The starting design is an 85-residue helical minibinder that finds no reliable resting place on its target, dihydrofolate reductase from Actinomycetaceae. All structures and outcomes here are a structural model's predictions, plausible but untested by experiment.

Target: MAVVKMIWAQDAEGKLGSGSEMLWHVPADFRHFKQSTVGFPLIMGRKSWDALGRFAPLPQRRNIVVTRNRDFIPEGGEVAFSIEEAISLASADSELVWIAGGAHIYEQAMPFADELVVTYLDLNVSTAGPVVYAPQIDPAVWEVVKAESDADWREKSGDARWKVVVYRRR

Starting binder: MEELKEKLEKLAKKLFNNPEEFYKLFDALVDKGMDEEEALKIIVEFIDKYIEEFKADGDEELDPEDAFLAFRGVVKKIKEVLKKL

The two are predicted to dock like this:
């Protein structure tokens, strides 16, 4: 059975993003995402796939798009109609599977996740549009893996200082 | 003006193979009242900045994922400028 990891970045209040609008520019965190996920299947929701636009699929990874739309065809990617199906498809040829969101996907995948790889951004974005939030991390269920986590902020990259905290299911 | 257009096309070819999206941003800036030469200059300057950030050497293409980040960064900055106009 594959290890299921989720990966996301959030601001100080837990904001993830707003549809296709990019709320911040933190290139070092994007490199972290790339370095973590390259070589493994990547599961994402329809909105996250759409936000990539012409840059989909992300290279060197199976891109698996979760949607309820049975007519959806992600060119260069694969479709699944539930998070369980997506994990099953990804696990067929990998011992590690990544969940890349969005918010609805993180909520659905939380019961199946073994680790959470969370980037905290040292900023508080202002937004005029709708806001989605990262899932809550229950400390009764999740513990910080100190050996794999930053104790202090890494230097500013673009808009923010940033740090990565890894959580493992107790 | 022509020098800026040529530079934009060269940079877009290296990043994205399609300068049309940047011309759409140019049109939006001008429609909001920005001088045409200034609008092109700002777009080119943002593109140059993000290319340097990803350590692309001159005529080399960024890998698709770095290009995506560079593109989204430029779009974000131009939209911030548009909001002020």
């Amino acid at each position: 059975m594959a290890v299921v990891k989720m990966i996301w970045a959030q601001d100080a209040e837990g904001k993830l993003g707003s549809g296709s609008e990019m709320l911040w520019h933190v290139p070092a965190d994007f490199r972290h995402f790339k370095q973590s996920t390259v070589g493994f299947p990547l599961i994402m929701g329809r909105k996250s796939w759409d936000a990539l636009g012409r840059f989909a699929p992300l290279p060197q990874r199976r891109n698996i798009v979760v949607t309820r739309n049975r007519d959806f065809i992600p060119e260069g990617g694969e479709v699944a109609f539930s998070i369980e199906e997506a994990i099953s498809l990804a696990s067929a040829d990998s011992e590690l599977v990544w969940i890349a969101g969005g918010a609805h996907i993180y909520e659905q995948a939380m019961p199946f996740a073994d680790e959470l790889v969370v980037t905290y951004l040292d900023l508080n974005v202002s937004t005029a549009g709708p806001v989605v939030y990262a899932p809550q991390i229950d400390p009764a269920v999740w513990e910080v893996v100190k050996a794999e986590s930053d104790a202090d902020w890494r230097e500013k990259s673009g808009d923010a200082r940033w740090k990565v905290v890894v959580y493992r299911r107790r | 003006m022509e020098e800026l257009k040529e530079k934009l096309e060269k940079l877009a070819k290296k990043l994205f193979n399609n300068p049309e999206e940047f011309y759409k941003l140019f049109d939006a800036l001008v429609d909001k009242g920005m001088d045409e030469e200034e609008a092109l200059k700002i777009i080119v300057e943002f593109i140059d900045k993000y290319i340097e950030e990803f350590k692309a050497d001159g005529d080399e293409e960024l890998d698709p994922e770095d290009a995506f980040l560079a593109f989204r960064g430029v779009v974000k900055k131009i939209k911030e400028v548009l909001k002020k106009l």

Each candidate alters the incumbent, the best design so far, and its changes carry forward only if it takes over that role.

## Candidate 1: position 76

The first change is K to H at position 76, in the binder's fourth helix, where the lysine has no dependable contacts. The result is a better predicted binder and becomes the incumbent. H76 lies against target L23, W24 and H25 and hydrogen-bonds to target D159. A compact ring that can both pack and hydrogen-bond may help the binder settle.

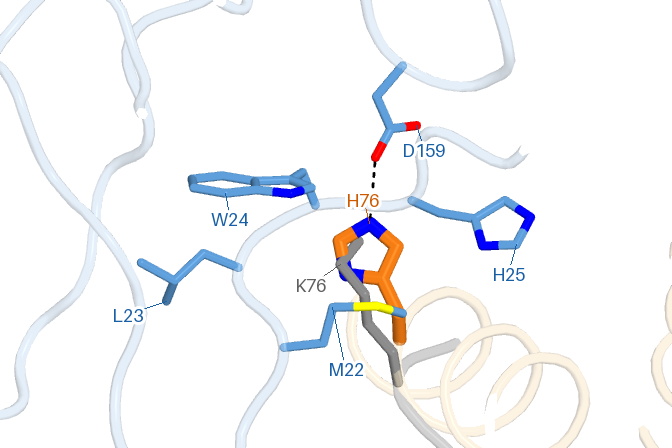
K to H at position 76, with the old side chain gray, the new one orange, and target M22, L23, W24, H25 and D159 blue. These views use one predicted model apiece and draw its polar contacts as dashes; the text goes by what most predictions agree on, which may be fewer bonds.

## Candidate 2: position 73

One helical turn away comes G to S at position 73, where glycine only grazes target H25. This is a better predicted binder, so the serine stays. It rests against target H25 and hydrogen-bonds to it, and replacing flexible glycine may also steady the helix.

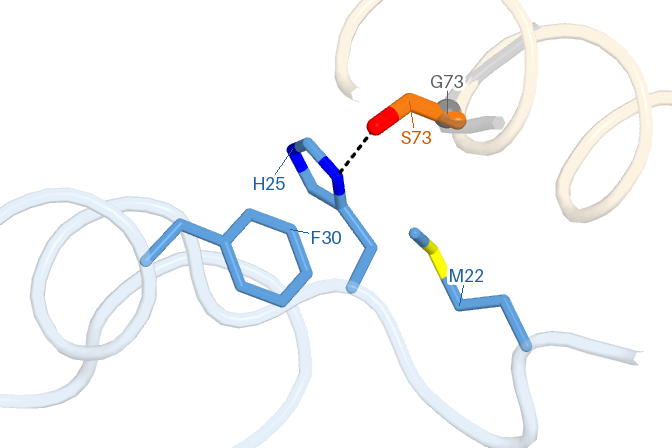
G to S at position 73, beside target M22, H25 and F30.

## Candidate 3: positions 57, 64 and 67

Three changes arrive together: D to L at position 57, P to S at 64 and A to S at 67. D57 has no lasting partner, P64 brushes target F55 and P59, and A67 leans on target F55.

The trio makes a better predicted binder and is kept. L57, in the third helix, meets target P27, A28 and R31, with a backbone hydrogen bond to that arginine, while the serines touch much what their predecessors did. The added packing may help, but no change is tested alone.

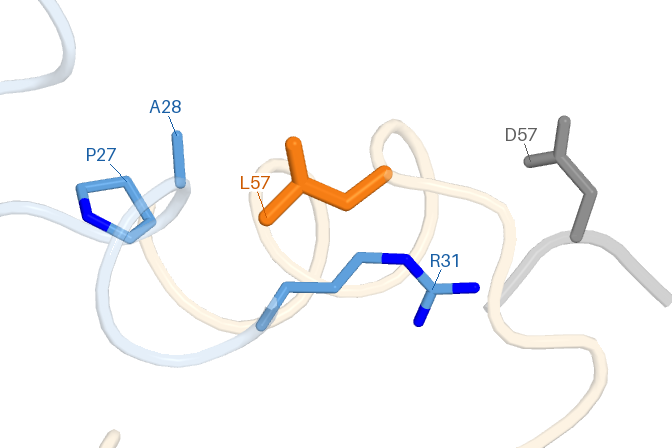
D to L at position 57 near target P27, A28 and R31, with the old binder overlaid on the new pose.

## Candidate 4: position 65

E to R at position 65 replaces a glutamate that sits against target K34, L58 and P59 and forms a salt bridge with target R61. The candidate is a far poorer predicted binder, and E65 stays. The binder no longer has a dependable placement, probably because arginine brings positive charge to an already positive patch.

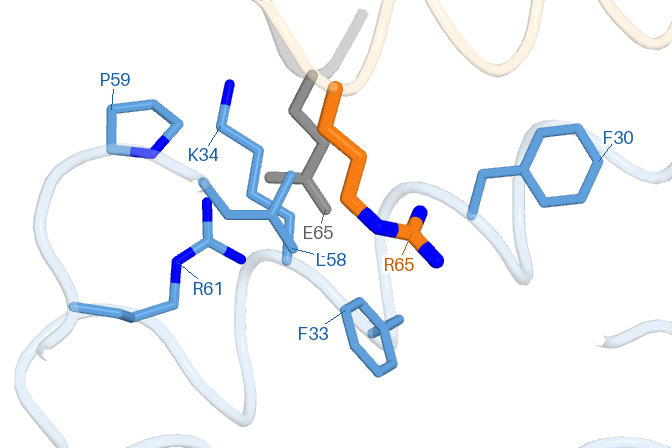
E to R at position 65, among target K34, L58, P59 and R61.

## Candidate 5: position 57

L to H at position 57 swaps out the leucine lying across target P27, A28 and R31. It is about as good a predicted binder, and the incumbent holds. H57 makes no consistent contact, but binder S64 and F71 pick up contacts with target F55. These may compensate, or the leucine may matter little.

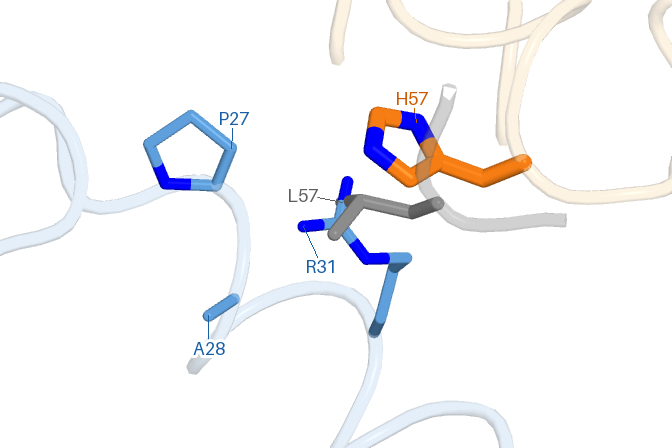
L to H at position 57, beside target P27, A28 and R31.

## Candidate 6: position 67

Next is S to D at position 67, where serine rests on target F55. Neither a better nor a poorer predicted binder emerges, so S67 remains. Aspartate touches the same ring, suggesting that this position tolerates different small side chains.

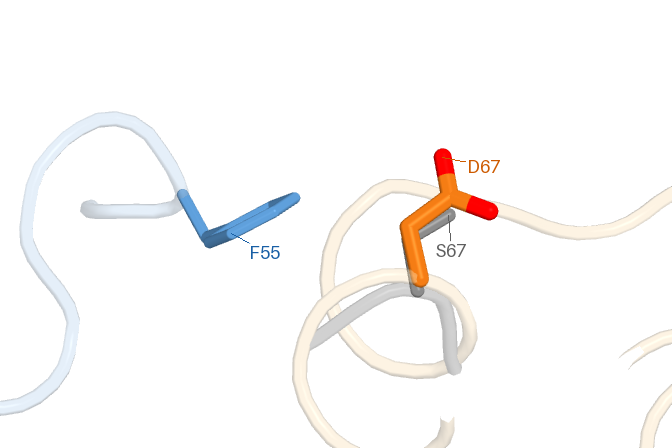
S to D at position 67, next to target F55.

## Candidate 7: positions 69, 72 and 79

This candidate combines L to F at position 69, R to M at 72 and K to R at 79. L69 touches target F30, R72 lies on target M22 and hydrogen-bonds to the backbone of target S20 and E21, and K79 forms a salt bridge with target E21.

It is a better predicted binder and takes over. F69 reaches target M22, F30 and F33, M72 keeps only the methionine contact, and R79 just skims target E21. Since polar contacts are lost, fuller hydrophobic packing is a plausible explanation, though the changes share the credit.

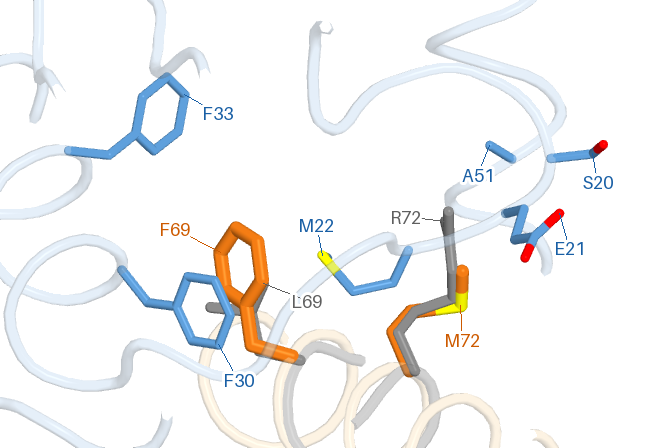
R to M at position 72 and L to F at 69, with target S20, E21, M22, F30 and F33.

## Candidate 8: positions 53, 54 and 65

The changes are E to D at position 53, F to M at 54 and E to S at 65. E53 hydrogen-bonds to target H25, F54 contacts target F30, and E65 pairs with target R61.

This poorer predicted binder is dropped. D53 keeps its hydrogen bond and M54 moves to target P27, while S65 offers target R61 only a neutral hydrogen bond. Losing that charge pair may contribute.

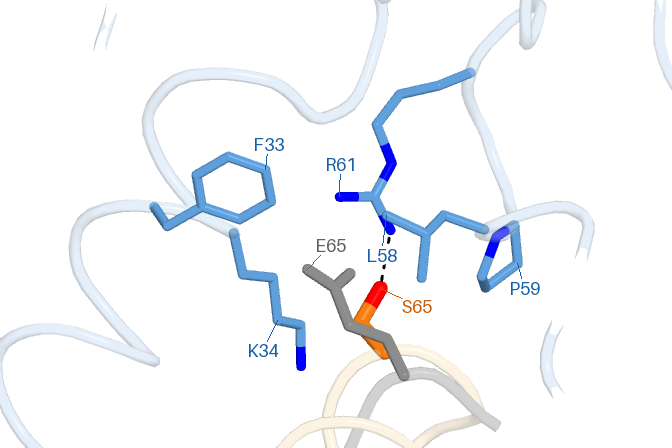
E to S at position 65, near target K34, L58, P59 and R61.

## Candidate 9: position 46

F to S at position 46 alters a third-helix residue with no regular target partner. The outcome is a comparable predicted binder, and F46 is retained. Serine makes no lasting contact either, which probably explains the indifference. A salt bridge from binder K77 to target D159 disappears at no evident cost.

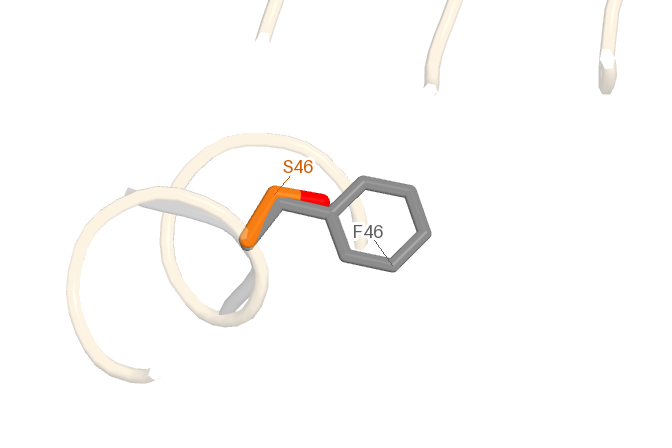
F to S at position 46, with no target residue near enough to draw.

## Candidate 10: positions 54 and 66

F to L at position 54 comes with D to V at 66. F54 lies against target F30, and D66 forms a salt bridge with target K34.

Together they give a far better predicted binder, the new incumbent. L54 settles on target P27 and V66 against target F30 and R31, while binder F16 and N17 gain contacts with target R54. Valine probably suits the aromatic surface better than a charged aspartate, but its effect cannot be separated from the leucine's.

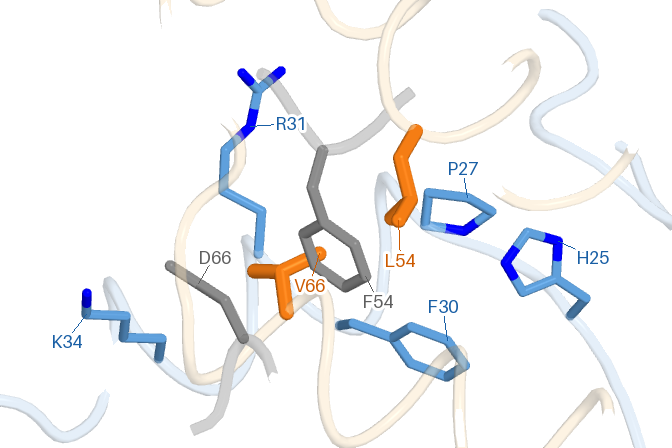
D to V at position 66 and F to L at 54, with target P27, F30, R31 and K34.

## Candidate 11: positions 54 and 73

Here L to Q at position 54 joins S to F at 73. L54 covers target P27, while S73 touches target H25 and now hydrogen-bonds to the backbone of target W24.

The pair yields a far poorer predicted binder and is discarded. Q54 makes only glancing contact, and F73 spreads over target M22 through H25 without the hydrogen bond. Crowding, the missing bond or lost leucine packing could each be responsible.

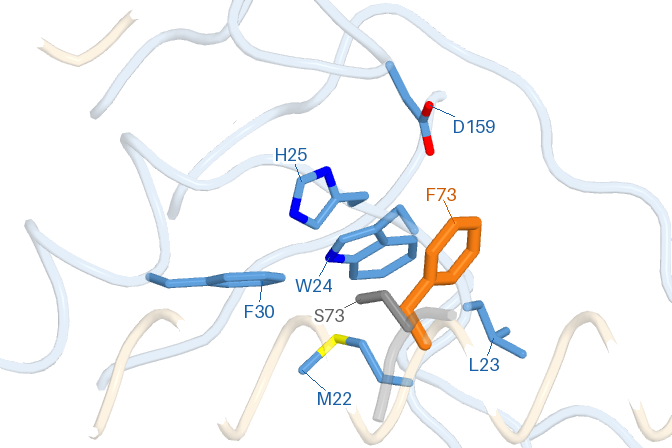
S to F at position 73, beside target M22, L23, W24 and H25.

## Candidate 12: positions 50, 65 and 68

This one carries Y to F at position 50, E to G at 65 and F to L at 68. Y50 touches target H25, E65 bridges to target R61, and F68 sits on target L52 and F55.

It is a far poorer predicted binder, so the incumbent stands. The pose shifts, and although F50 and L68 keep their partners, G65 hardly reaches the target. Glycine removes the salt bridge and may loosen the helix, making it the likeliest suspect.

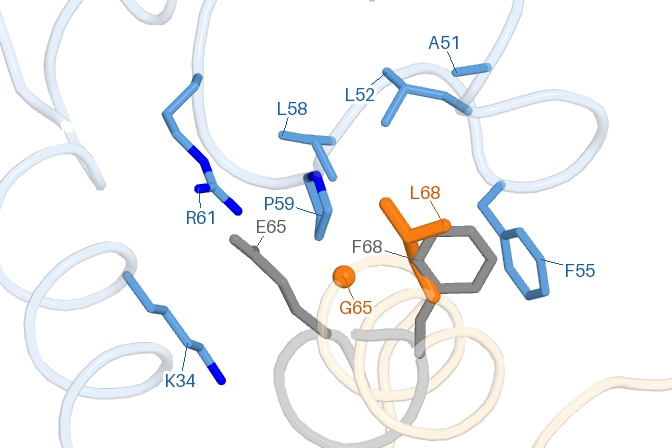
E to G at position 65 and F to L at 68, with target K34, L52, F55, L58 and R61.

## Candidate 13: position 59

D to E at position 59 lengthens a loop residue that forms a salt bridge with target R31. A far poorer predicted binder results, and D59 stays. E59 bridges to both target R31 and K34, so its own contacts do not explain the loss. The pose shifts and binder N17 loses its bond to target R54, hinting that the extra length disturbs the fit elsewhere.

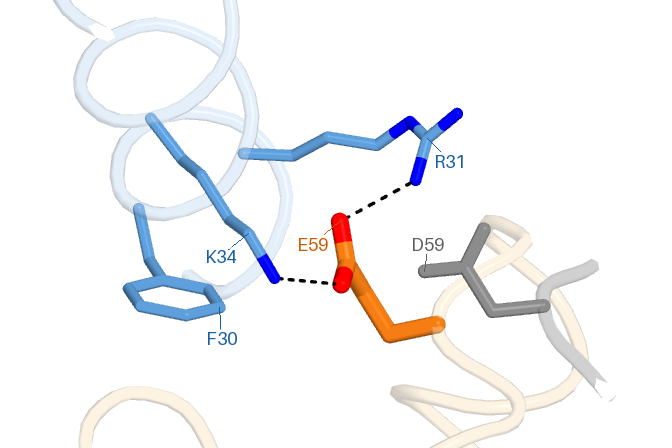
D to E at position 59 near target F30, R31 and K34, with the old binder overlaid on the new pose.

## Candidate 14: positions 18, 53 and 65

The changes are N to S at position 18, E to D at 53 and E to D at 65. N18 brushes target R54, E53 contacts target H25 and G158, and E65 meets target K34, F55, L58 and R61.

The candidate is a far poorer predicted binder and is set aside. D53 still bonds to target H25 and D65 to target R61, but binder F16 and N17 let go of target R54, and binder D59 trades target R31 for K34. Shorter acids may keep their partners by pulling other contacts out of line.

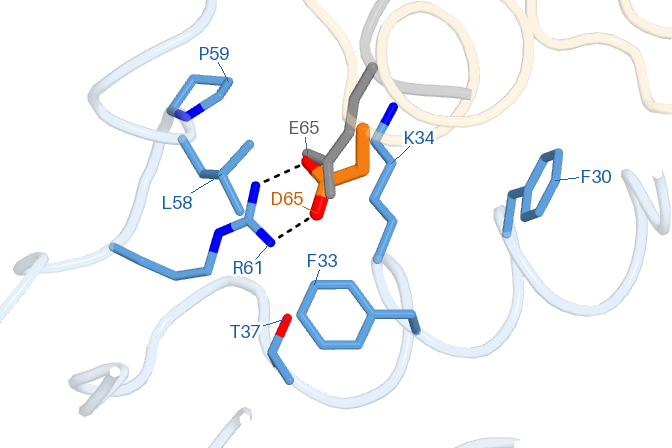
E to D at position 65, among target F33, K34, L58 and R61.

## Candidate 15: positions 16, 53 and 70

F to Y at position 16 accompanies E to V at 53 and A to L at 70. F16 rests on target R54 and F55, while E53 and A70 both touch target H25.

This far poorer predicted binder leaves the incumbent in place. Y16 switches to a hydrogen bond with target R31, V53 loses touch, and L70 spans target H25, P27 and F30. Contacts rearrange widely, perhaps to accommodate the leucine, but no single cause is isolated.

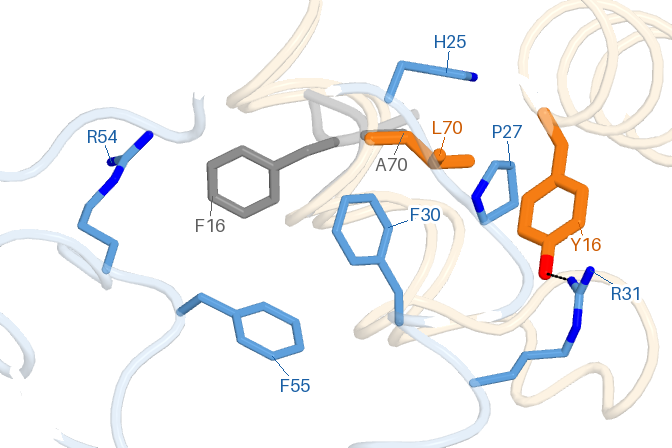
A to L at position 70 and F to Y at 16, with target H25, P27, F30, R31, R54 and F55.

## Candidate 16: position 80

E to S at position 80 replaces a glutamate that touches and hydrogen-bonds to target T127. The design is a similar predicted binder, and E80 remains. Serine makes no persistent contact, so that bond probably contributes little.

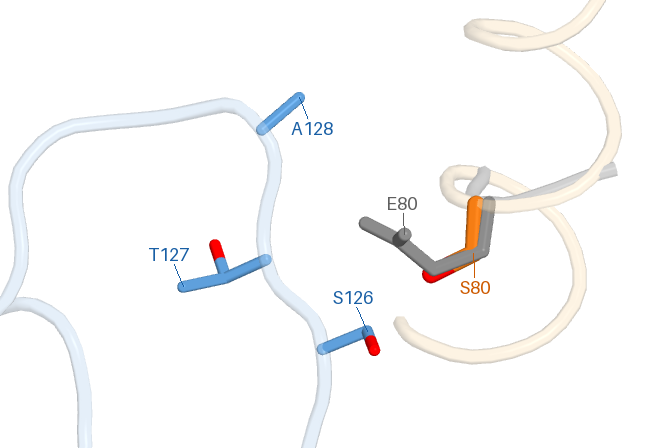
E to S at position 80, beside target S126, T127 and A128.

## Candidate 17: position 59

D to I at position 59 exchanges the aspartate paired with target R31 for a hydrophobic residue. It makes a far poorer predicted binder and is not kept. I59 lies against target F30 and R31, but the salt bridge is gone. Taken with the glutamate result, this suggests that both charge and length matter here.

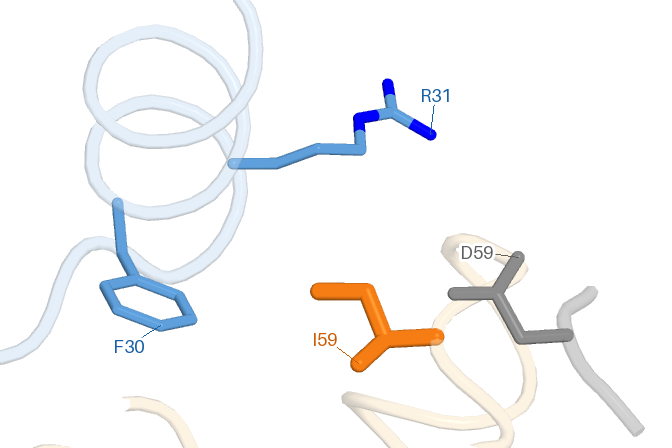
D to I at position 59 near target F30 and R31, with the old binder overlaid on the new pose.

## The final design

Candidate 10 is the overall best, carrying its own changes and those of candidates 1, 2, 3 and 7. It is a far better predicted binder than the start, with a confidently modelled interface.

Final binder: MEELKEKLEKLAKKLFNNPEEFYKLFDALVDKGMDEEEALKIIVEFIDKYIEELKALGDEELDSEVSFFAFMSVVHKIREVLKKL

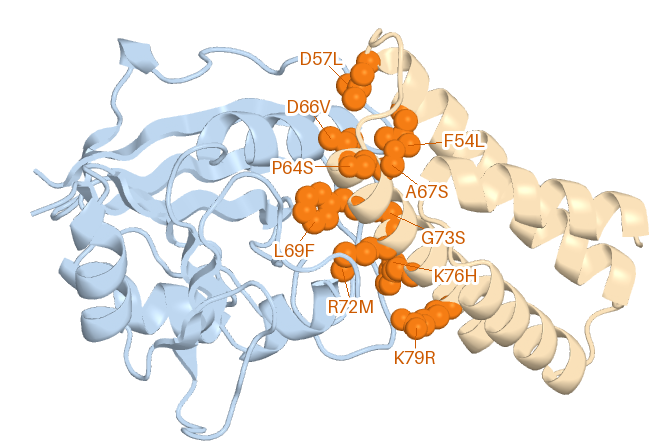
The final complex, with the target pale blue, the binder pale orange and side chains that differ from the start as orange spheres.

The predictions favor a hydrophobic center built on the binder's fourth helix: F69 against target M22, F30 and F33, V66 against target F30 and R31, and F68 against target L52 and F55. From the third helix, L54 covers target P27. These residues were changed only in groups, so their individual worth is uncertain.

Single changes give firmer evidence for the polar contacts. Along target E21 to H25, the model prefers serine to glycine at binder position 73 and histidine to lysine at 76. Opposite the target's positive charges it favors acids of particular lengths, aspartate at 59 for target R31 and probably glutamate at 65 for target R61. The hold of binder F16 and N17 on target R54 also seems worth preserving, since it erodes in many poorer candidates.

Binder positions 46, 57, 67 and 80 tolerate the single changes tried. The predictions argue against reversing or removing the charge at 65, lengthening or neutralizing the acid at 59 and, more tentatively, placing bulky side chains at 70 or 73.